The target was the FDX-ACB domain of the phenylalanine--tRNA ligase beta subunit from Shouchella clausii: PRYPAITRDMALVVSKETTAAELMAIIREAGGELLETVSIFDVYEGEHMESGKKSIAFSLTYRHAERTLTDEEASLAHEGIVAEVQKQTGAVLR

The starting binder was an antibody Fv: VH: EVKLEESGGGLVQPGGSMKLSCAASGFAFSSSAMDWVRQSPEKGLEWVAEIGTARLGYAIHYAESVKGRFTVSRDDSKSSVYLQMNSLRAEDTGIYYCSGYRGLYWGQGTLVTVSA VL: QVVLTQSPGIMSASPGEKVTITCSASSSVNLIYWFQQKPGTSPKLWIYSTSKLVSGVPARFRGSGSGTSYSLTISRMEAEDAATYYCQQRSIVPVTFGGGTKLEIK

Structure prediction before any mutation:
Amino acid sequence: PRYPAITRDMALVVSKETTAAELMAIIREAGGELLETVSIFDVYEGEHMESGKKSIAFSLTYRHAERTLTDEEASLAHEGIVAEVQKQTGAVLR
Amino acid sequence: EVKLEESGGGLVQPGGSMKLSCAASGFAFSSSAMDWVRQSPEKGLEWVAEIGTARLGYAIHYAESVKGRFTVSRDDSKSSVYLQMNSLRAEDTGIYYCSGYRGLYWGQGTLVTVSA
Amino acid sequence: QVVLTQSPGIMSASPGEKVTITCSASSSVNLIYWFQQKPGTSPKLWIYSTSKLVSGVPARFRGSGSGTSYSLTISRMEAEDAATYYCQQRSIVPVTFGGGTKLEIK
């Protein structure tokens, strides 16, 4: 049987030189088995951003193959991904 | 249910060596970075080491106080994490815990006593 | 490394009193984690991501703060809340803990 998924959002402020593809690759590597999907649902590069920066929002879906994830497990896995992205890219969580 | 069980602690002389093991079950072990944390009355809780997942190249970090003396490793096929401790000192005395999921899960700890 | 300074080191509270424990970081961190530990047992994650309660933690607990200043608050002290509380940051390696706050019931 397929167990329920849990979705969490992550919005990052990054250098304009950092590509969405780079971020997606880091997220997928850091997410491991529990991260089922990652998708972008917003990108903002408008005049209200700091010079040289952009904002990218992601939706991350988590699922365990053999049991229902708890909210804590999903949230802590999510925080681990955020930490790794920040470490590798200098992104700031929005 | 989730279980972490440390083993391998005991009495050892200064300068000696000891290897701790932690067997895990009940959670997605291969998707979790694992930590070793120790506790003593003098210093409270002190983080010792972290080992990341295979997807992140088993990235390893150590506390400065143990760098060069301790080696953390993991075997995902056995759902186990290990801590090799060399050149032990009196200040390494304490209860050693393994911890997963950024502190959501803890073992019961194993006592390491370093005394002449 | 980031030094977490907890205050007070020890305190007592009567049933029903409001309790506040602080955790001050030597440099800015993103999130703080709180652990509860009773004698003879392992630490338990109590509050994660600064303000989120682990399932089963009573609603009287609250975490708050940002930057360098964080707190754990109990709105009305209960006898079962007597324990040692530790804060932890994982934003900057090495991971560090506060020195602990021993909370006793009067």

The site comprised two helical stretches, R28 to G31 and D71 to Q88, together with loop residues G32, E33, L34, H64 and R67. It was rich in glutamate, with nonpolar surface around L34 and L76. Binder residues carry the prefix H: (heavy) or L: (light) and are numbered sequentially along each chain; target residues have no prefix. All structures were computed rather than measured, so every binding effect is a prediction.

## Design 1: H:28 and H:31

Two CDR-H1 mutations, A to V at position H:28 and S to D at position H:31, together increased predicted affinity. H:V28 kept alanine's contact with L34 and also reached E33. Serine had hydrogen-bonded to the E33 backbone, whereas H:D31 bonded to the backbones of E33 and L34 and rested against G32 and E33. H:Y101 lost contact with L34. A closer fit to the loop probably helped, although neither mutation was tested alone. This design became the parent sequence.

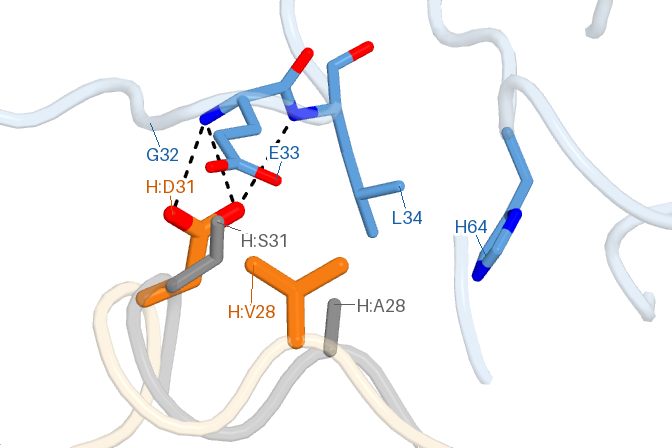
S to D at H:31 and A to V at H:28 beside G32, E33, L34 and H64, with old side chains gray, new ones orange and target residues blue. Only one of the repeated predictions is pictured each time, with dashes for its possible hydrogen bonds; the discussion ignores those that don't recur across predictions.

## Design 2: H:31

As a result of K replacing D at position H:31, predicted affinity fell sharply. The complex could not be modeled with confidence. Lysine might seem suited to an acidic site, but it cannot accept hydrogen bonds from backbone NH groups as aspartate can, and it may have been too long. The parent sequence was retained.

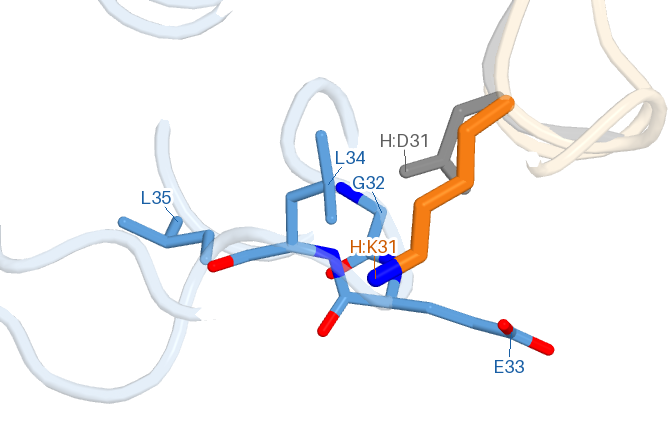
D to K at H:31, laid onto the parent's pose near G32, E33, L34 and L35.

## Design 3: H:26 and H:31

With G to E at position H:26 and D to H at position H:31, predicted binding fell far short of the parent's. No reliable pose emerged. Both mutations enlarged CDR-H1 residues that had made backbone hydrogen bonds, with R67 and with the E33–L34 loop respectively, so either could have been responsible. Both were discarded.

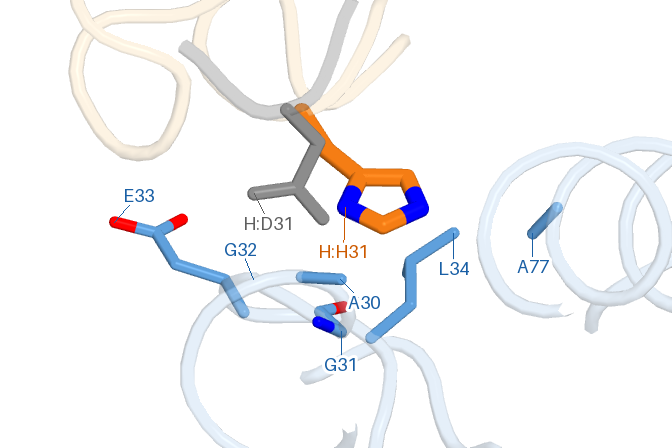
D to H at H:31, with target residues A30 to L34 and A77.

## Design 4: L:30 and L:95

In the variant with N to Q at position L:30 and V to I at position L:95, predicted recognition of the target improved. In CDR-L1, L:N30 had bonded to Q86 in the starting design but had no steady contact in the parent. The longer glutamine restored that bond, and H:Y101 regained L34. Neither residue at L:95, in CDR-L3, consistently touched the target. The extra reach was a plausible cause, but an indirect contribution from isoleucine could not be excluded. Both mutations entered the parent sequence.

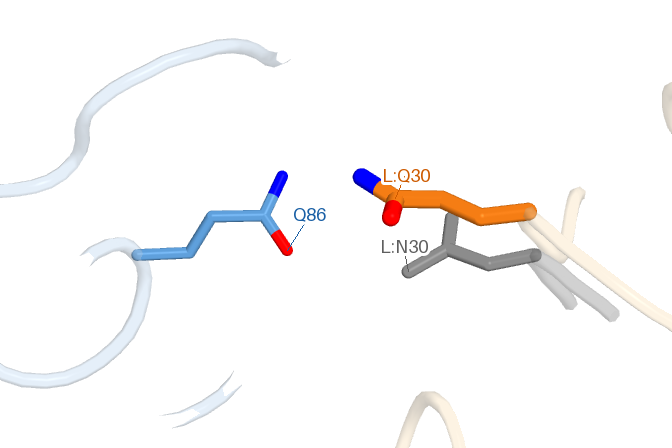
N to Q at L:30, beside Q86.

## Design 5: H:26 and L:49

Upon mutation of G to E at position H:26 and S to V at position L:49, the complex was predicted to form much less readily. H:E26 only grazed R67, losing glycine's backbone hydrogen bond. In CDR-L2, valine lay against E79 but lacked the hydroxyl that had bonded to it. H:R102 also lost E79, among other shifts, and L:K52 came near the like-charged R8. Either lost bond could have mattered, and neither mutation was kept.

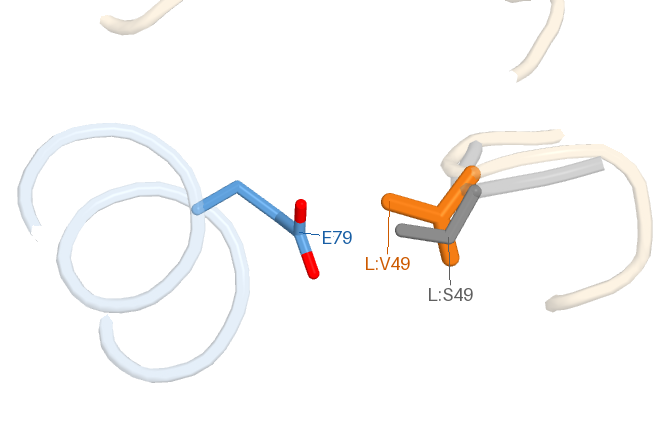
S to V at L:49, beside E79.

## Design 6: H:26 and H:31

G to N at position H:26 with D to T at position H:31 was a probable impairment to predicted binding. Asparagine preserved the backbone bond to R67. Threonine still lay against G32 and E33 but made neither of aspartate's hydrogen bonds, and H:Y101 lost L34 and L76. This suggested that occupying the space at H:31 was not enough, although asparagine may have shared the blame. The parent sequence stood.

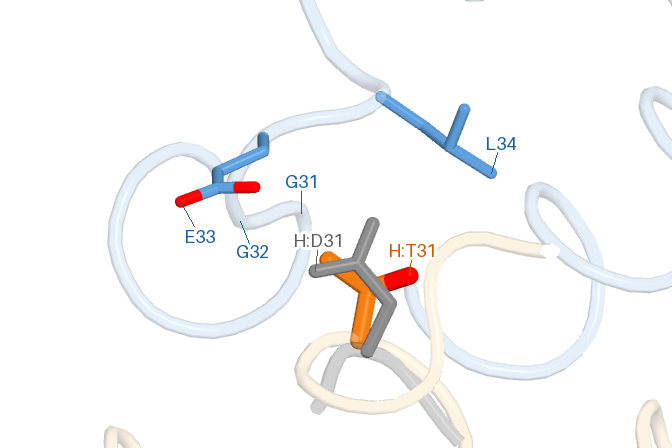
D to T at H:31, beside G31, G32, E33 and L34.

## Design 7: L:92

Within CDR-L3, the I to E change at position L:92 left predicted affinity about the same. Neither residue made steady contact with the target, which probably explained the tolerance. Elsewhere, H:S30 gained a hydrogen bond to E33, while H:D31 came close to that residue's like charge. The mutation was not adopted.

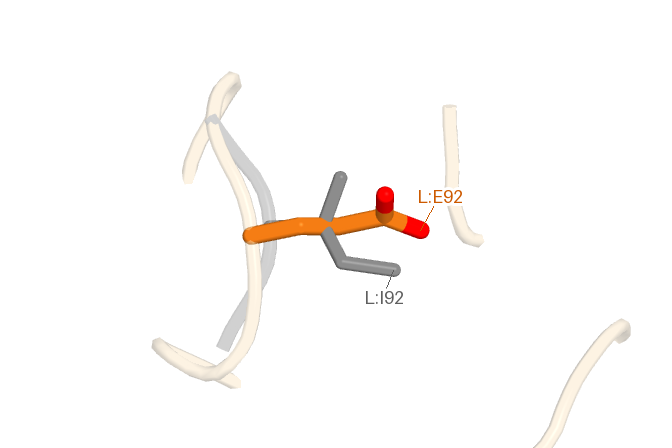
I to E at L:92, with no target residue close enough to be drawn.

## Design 8: H:31 and L:48

As a result of D to W at position H:31 and Y to M at position L:48, predicted affinity dropped steeply. The model gave no dependable pose. Tryptophan may have crowded the loop, while methionine removed a framework aromatic ring that had covered E72, S75 and L76. Their effects could not be separated, and both were dropped.

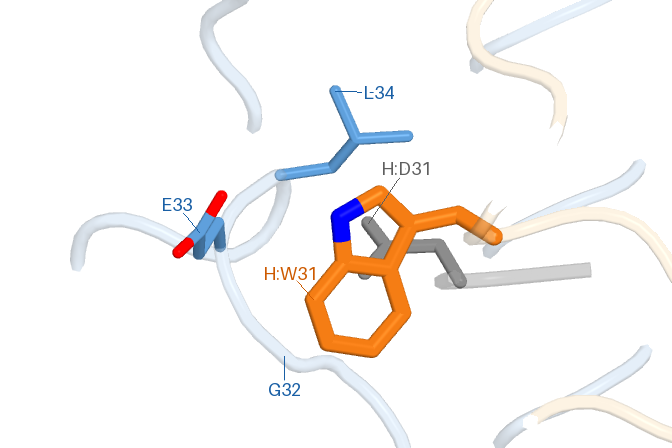
D to W at H:31, near G32, E33 and L34.

## Design 9: H:55 and H:105

The variant with R to T at position H:55 and Y to S at position H:105 greatly underperformed the parent in predicted binding. In CDR-H2, arginine had lain against E29 and G32; threonine kept E29 and bonded to its backbone but lost G32. In CDR-H3, tyrosine had both covered E73 and hydrogen-bonded to it, whereas serine made no lasting contact. H:Y101 also lost L34 and L76. The shorter side chains apparently lacked the necessary reach, though their shares of the loss were unknown. Neither was retained.

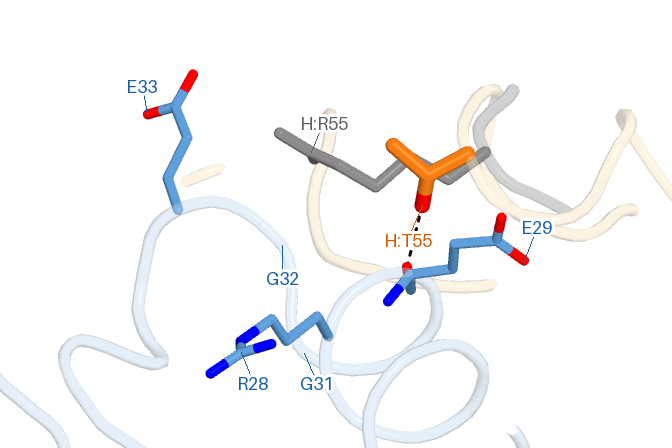
R to T at H:55, near R28, E29, G31, G32 and E33.

## Design 10: H:102

In the variant with R to L at position H:102, predicted recognition was far poorer than in the parent. This CDR-H3 arginine had stretched across L76, E79 and G80. Leucine touched only L76, and H:L56 lost E29. The position appeared to need arginine's long side chain, whose charged tip complements an acidic helix. Arginine was kept.

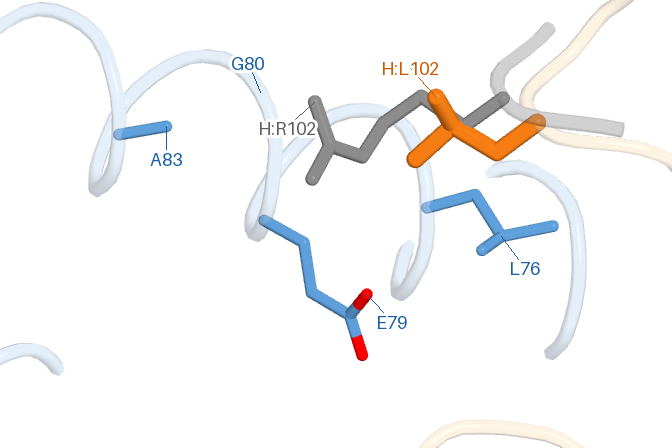
R to L at H:102, near L76, E79, G80 and A83.

## Design 11: H:31 and L:55

Upon mutation of D to Y at position H:31 and S to I at position L:55, the complex was predicted to form far less readily. As with every large residue tried at H:31, the pose was uncertain. Isoleucine also removed a CDR-L2 hydroxyl that had bonded to E72, so tyrosine could not be blamed alone. The parent sequence was unchanged.

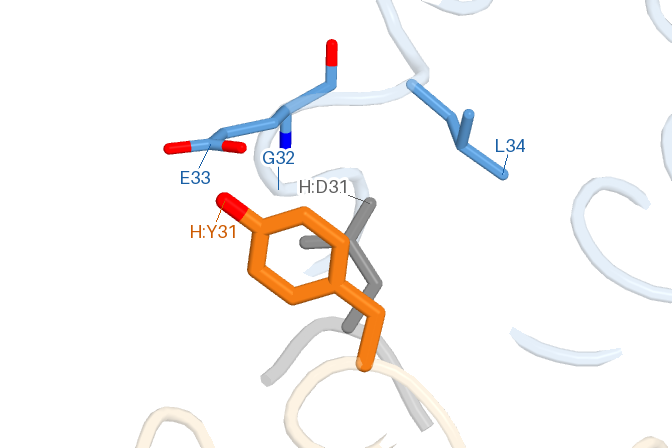
D to Y at H:31, near G32, E33 and L34.

## Design 12: H:101

Y to L at position H:101 was a probable improvement in predicted binding. The CDR-H3 tyrosine had touched L34, E73 and L76. Leucine gave up L34, kept the other two and gained A77. A compact, branched hydrophobic group seemed to fit this face of the helix better than a phenol ring. This design became the parent sequence.

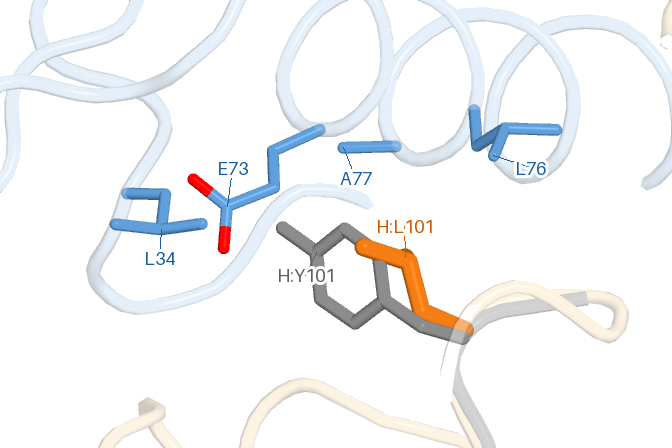
Y to L at H:101, among L34, E73, L76 and A77.

## Design 13: L:55

The S to H change at position L:55 did not appreciably alter predicted affinity. Histidine kept the backbone hydrogen bond to E72 but lost the one made by serine's side chain, suggesting that the hydroxyl contributed little. Serine stayed in the parent sequence.

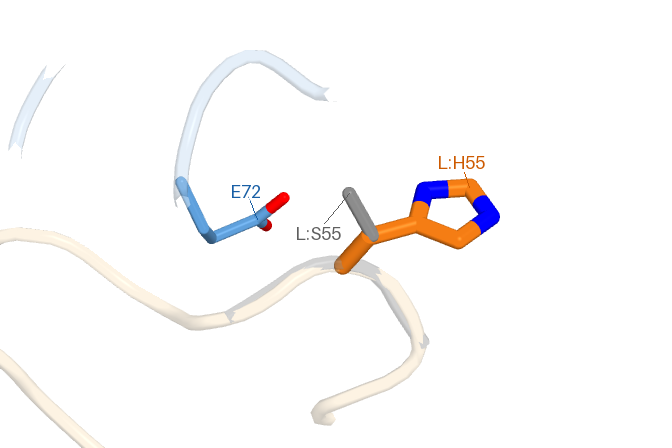
S to H at L:55, beside E72.

## Design 14: H:101

As a result of L to K at position H:101, predicted affinity decreased greatly. Leucine had nestled against E73, L76 and A77, whereas lysine only brushed these residues and L34. H:V28 lost L34 and H:Y105 no longer lay against E73, although L:L31 and L:Y33 gained contact with E79. Despite the nearby E73, this spot evidently favored nonpolar packing over positive charge. Leucine was retained.

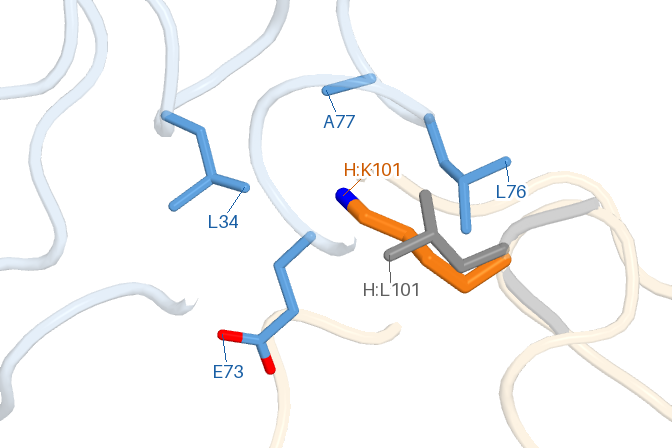
L to K at H:101, among L34, E73, L76 and A77.

## Design 15: H:102 and L:49

With R to K at position H:102 and S to Y at position L:49, predicted binding was far below the parent's. In this parent, arginine also formed a salt bridge with E79. Lysine lost that bridge and, like leucine earlier, touched only L76. Tyrosine spread over S75, L76 and E79 and bonded to the S75 backbone, but gave up serine's bond to E79. H:R55 and H:L56 lost E29, and H:L101 lost A77. Weakened pairing with E79 was a likely cause, though neither mutation was isolated. Both were discarded.

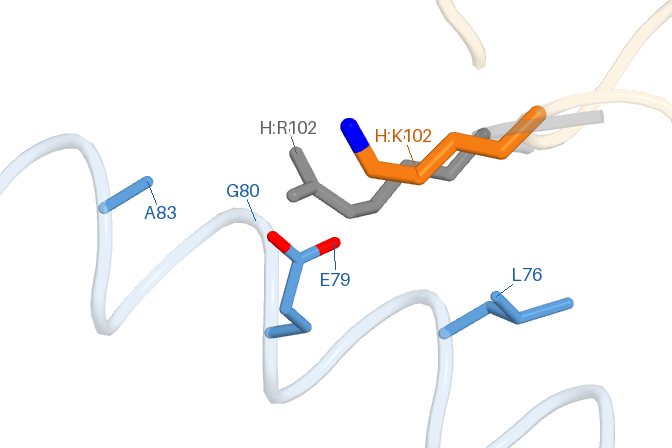
R to K at H:102, near L76, E79, G80 and A83.

## What the predictions favored

Design 12 was the best overall, with a confidently modeled interface and far better predicted binding than the starting design. It carried H:V28, H:D31, H:L101, L:Q30 and L:I95, although the bond from L:Q30 to Q86 was not a steady feature of its model.

Its sequence was: VH: EVKLEESGGGLVQPGGSMKLSCAASGFVFSDSAMDWVRQSPEKGLEWVAEIGTARLGYAIHYAESVKGRFTVSRDDSKSSVYLQMNSLRAEDTGIYYCSGLRGLYWGQGTLVTVSA VL: QVVLTQSPGIMSASPGEKVTITCSASSSVQLIYWFQQKPGTSPKLWIYSTSKLVSGVPARFRGSGSGTSYSLTISRMEAEDAATYYCQQRSIVPITFGGGTKLEIK

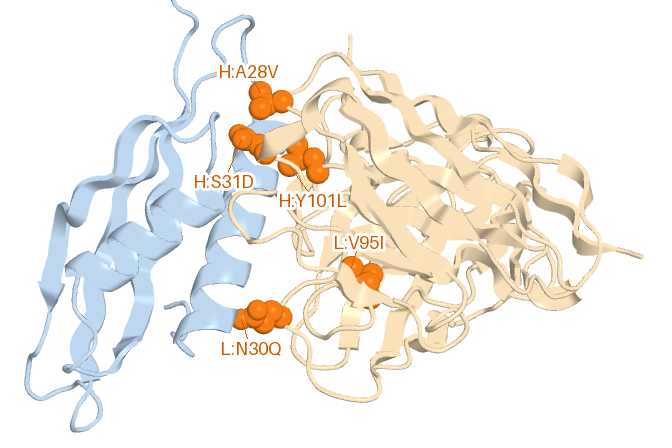
The final complex, with the target pale blue, the binder pale orange and side chains that differ from the start as orange spheres.

The predictions favored a compact hydrophobic residue at H:101 against L76 and A77, arginine at H:102 reaching E79, and aspartate at H:31 bonding to the E33–L34 backbone. Single mutations supported each of these choices.

Paired mutations gave weaker support for valine at H:28, glycine at H:26, arginine at H:55, tyrosines at H:105 and L:48, and serine at L:49 bonding to E79. H:L56, H:L104, L:Y33 and L:V54 also contacted the target but were never varied. L:92 tolerated glutamate, and L:55 tolerated histidine, which preserved the backbone bond to E72.

The predictions argued against large residues at H:31, loss of the polar contacts with E79, and lysine introduced merely because the surface was acidic. Positive charge appeared useful where the side chain could actually pair with a glutamate, as H:R102 did.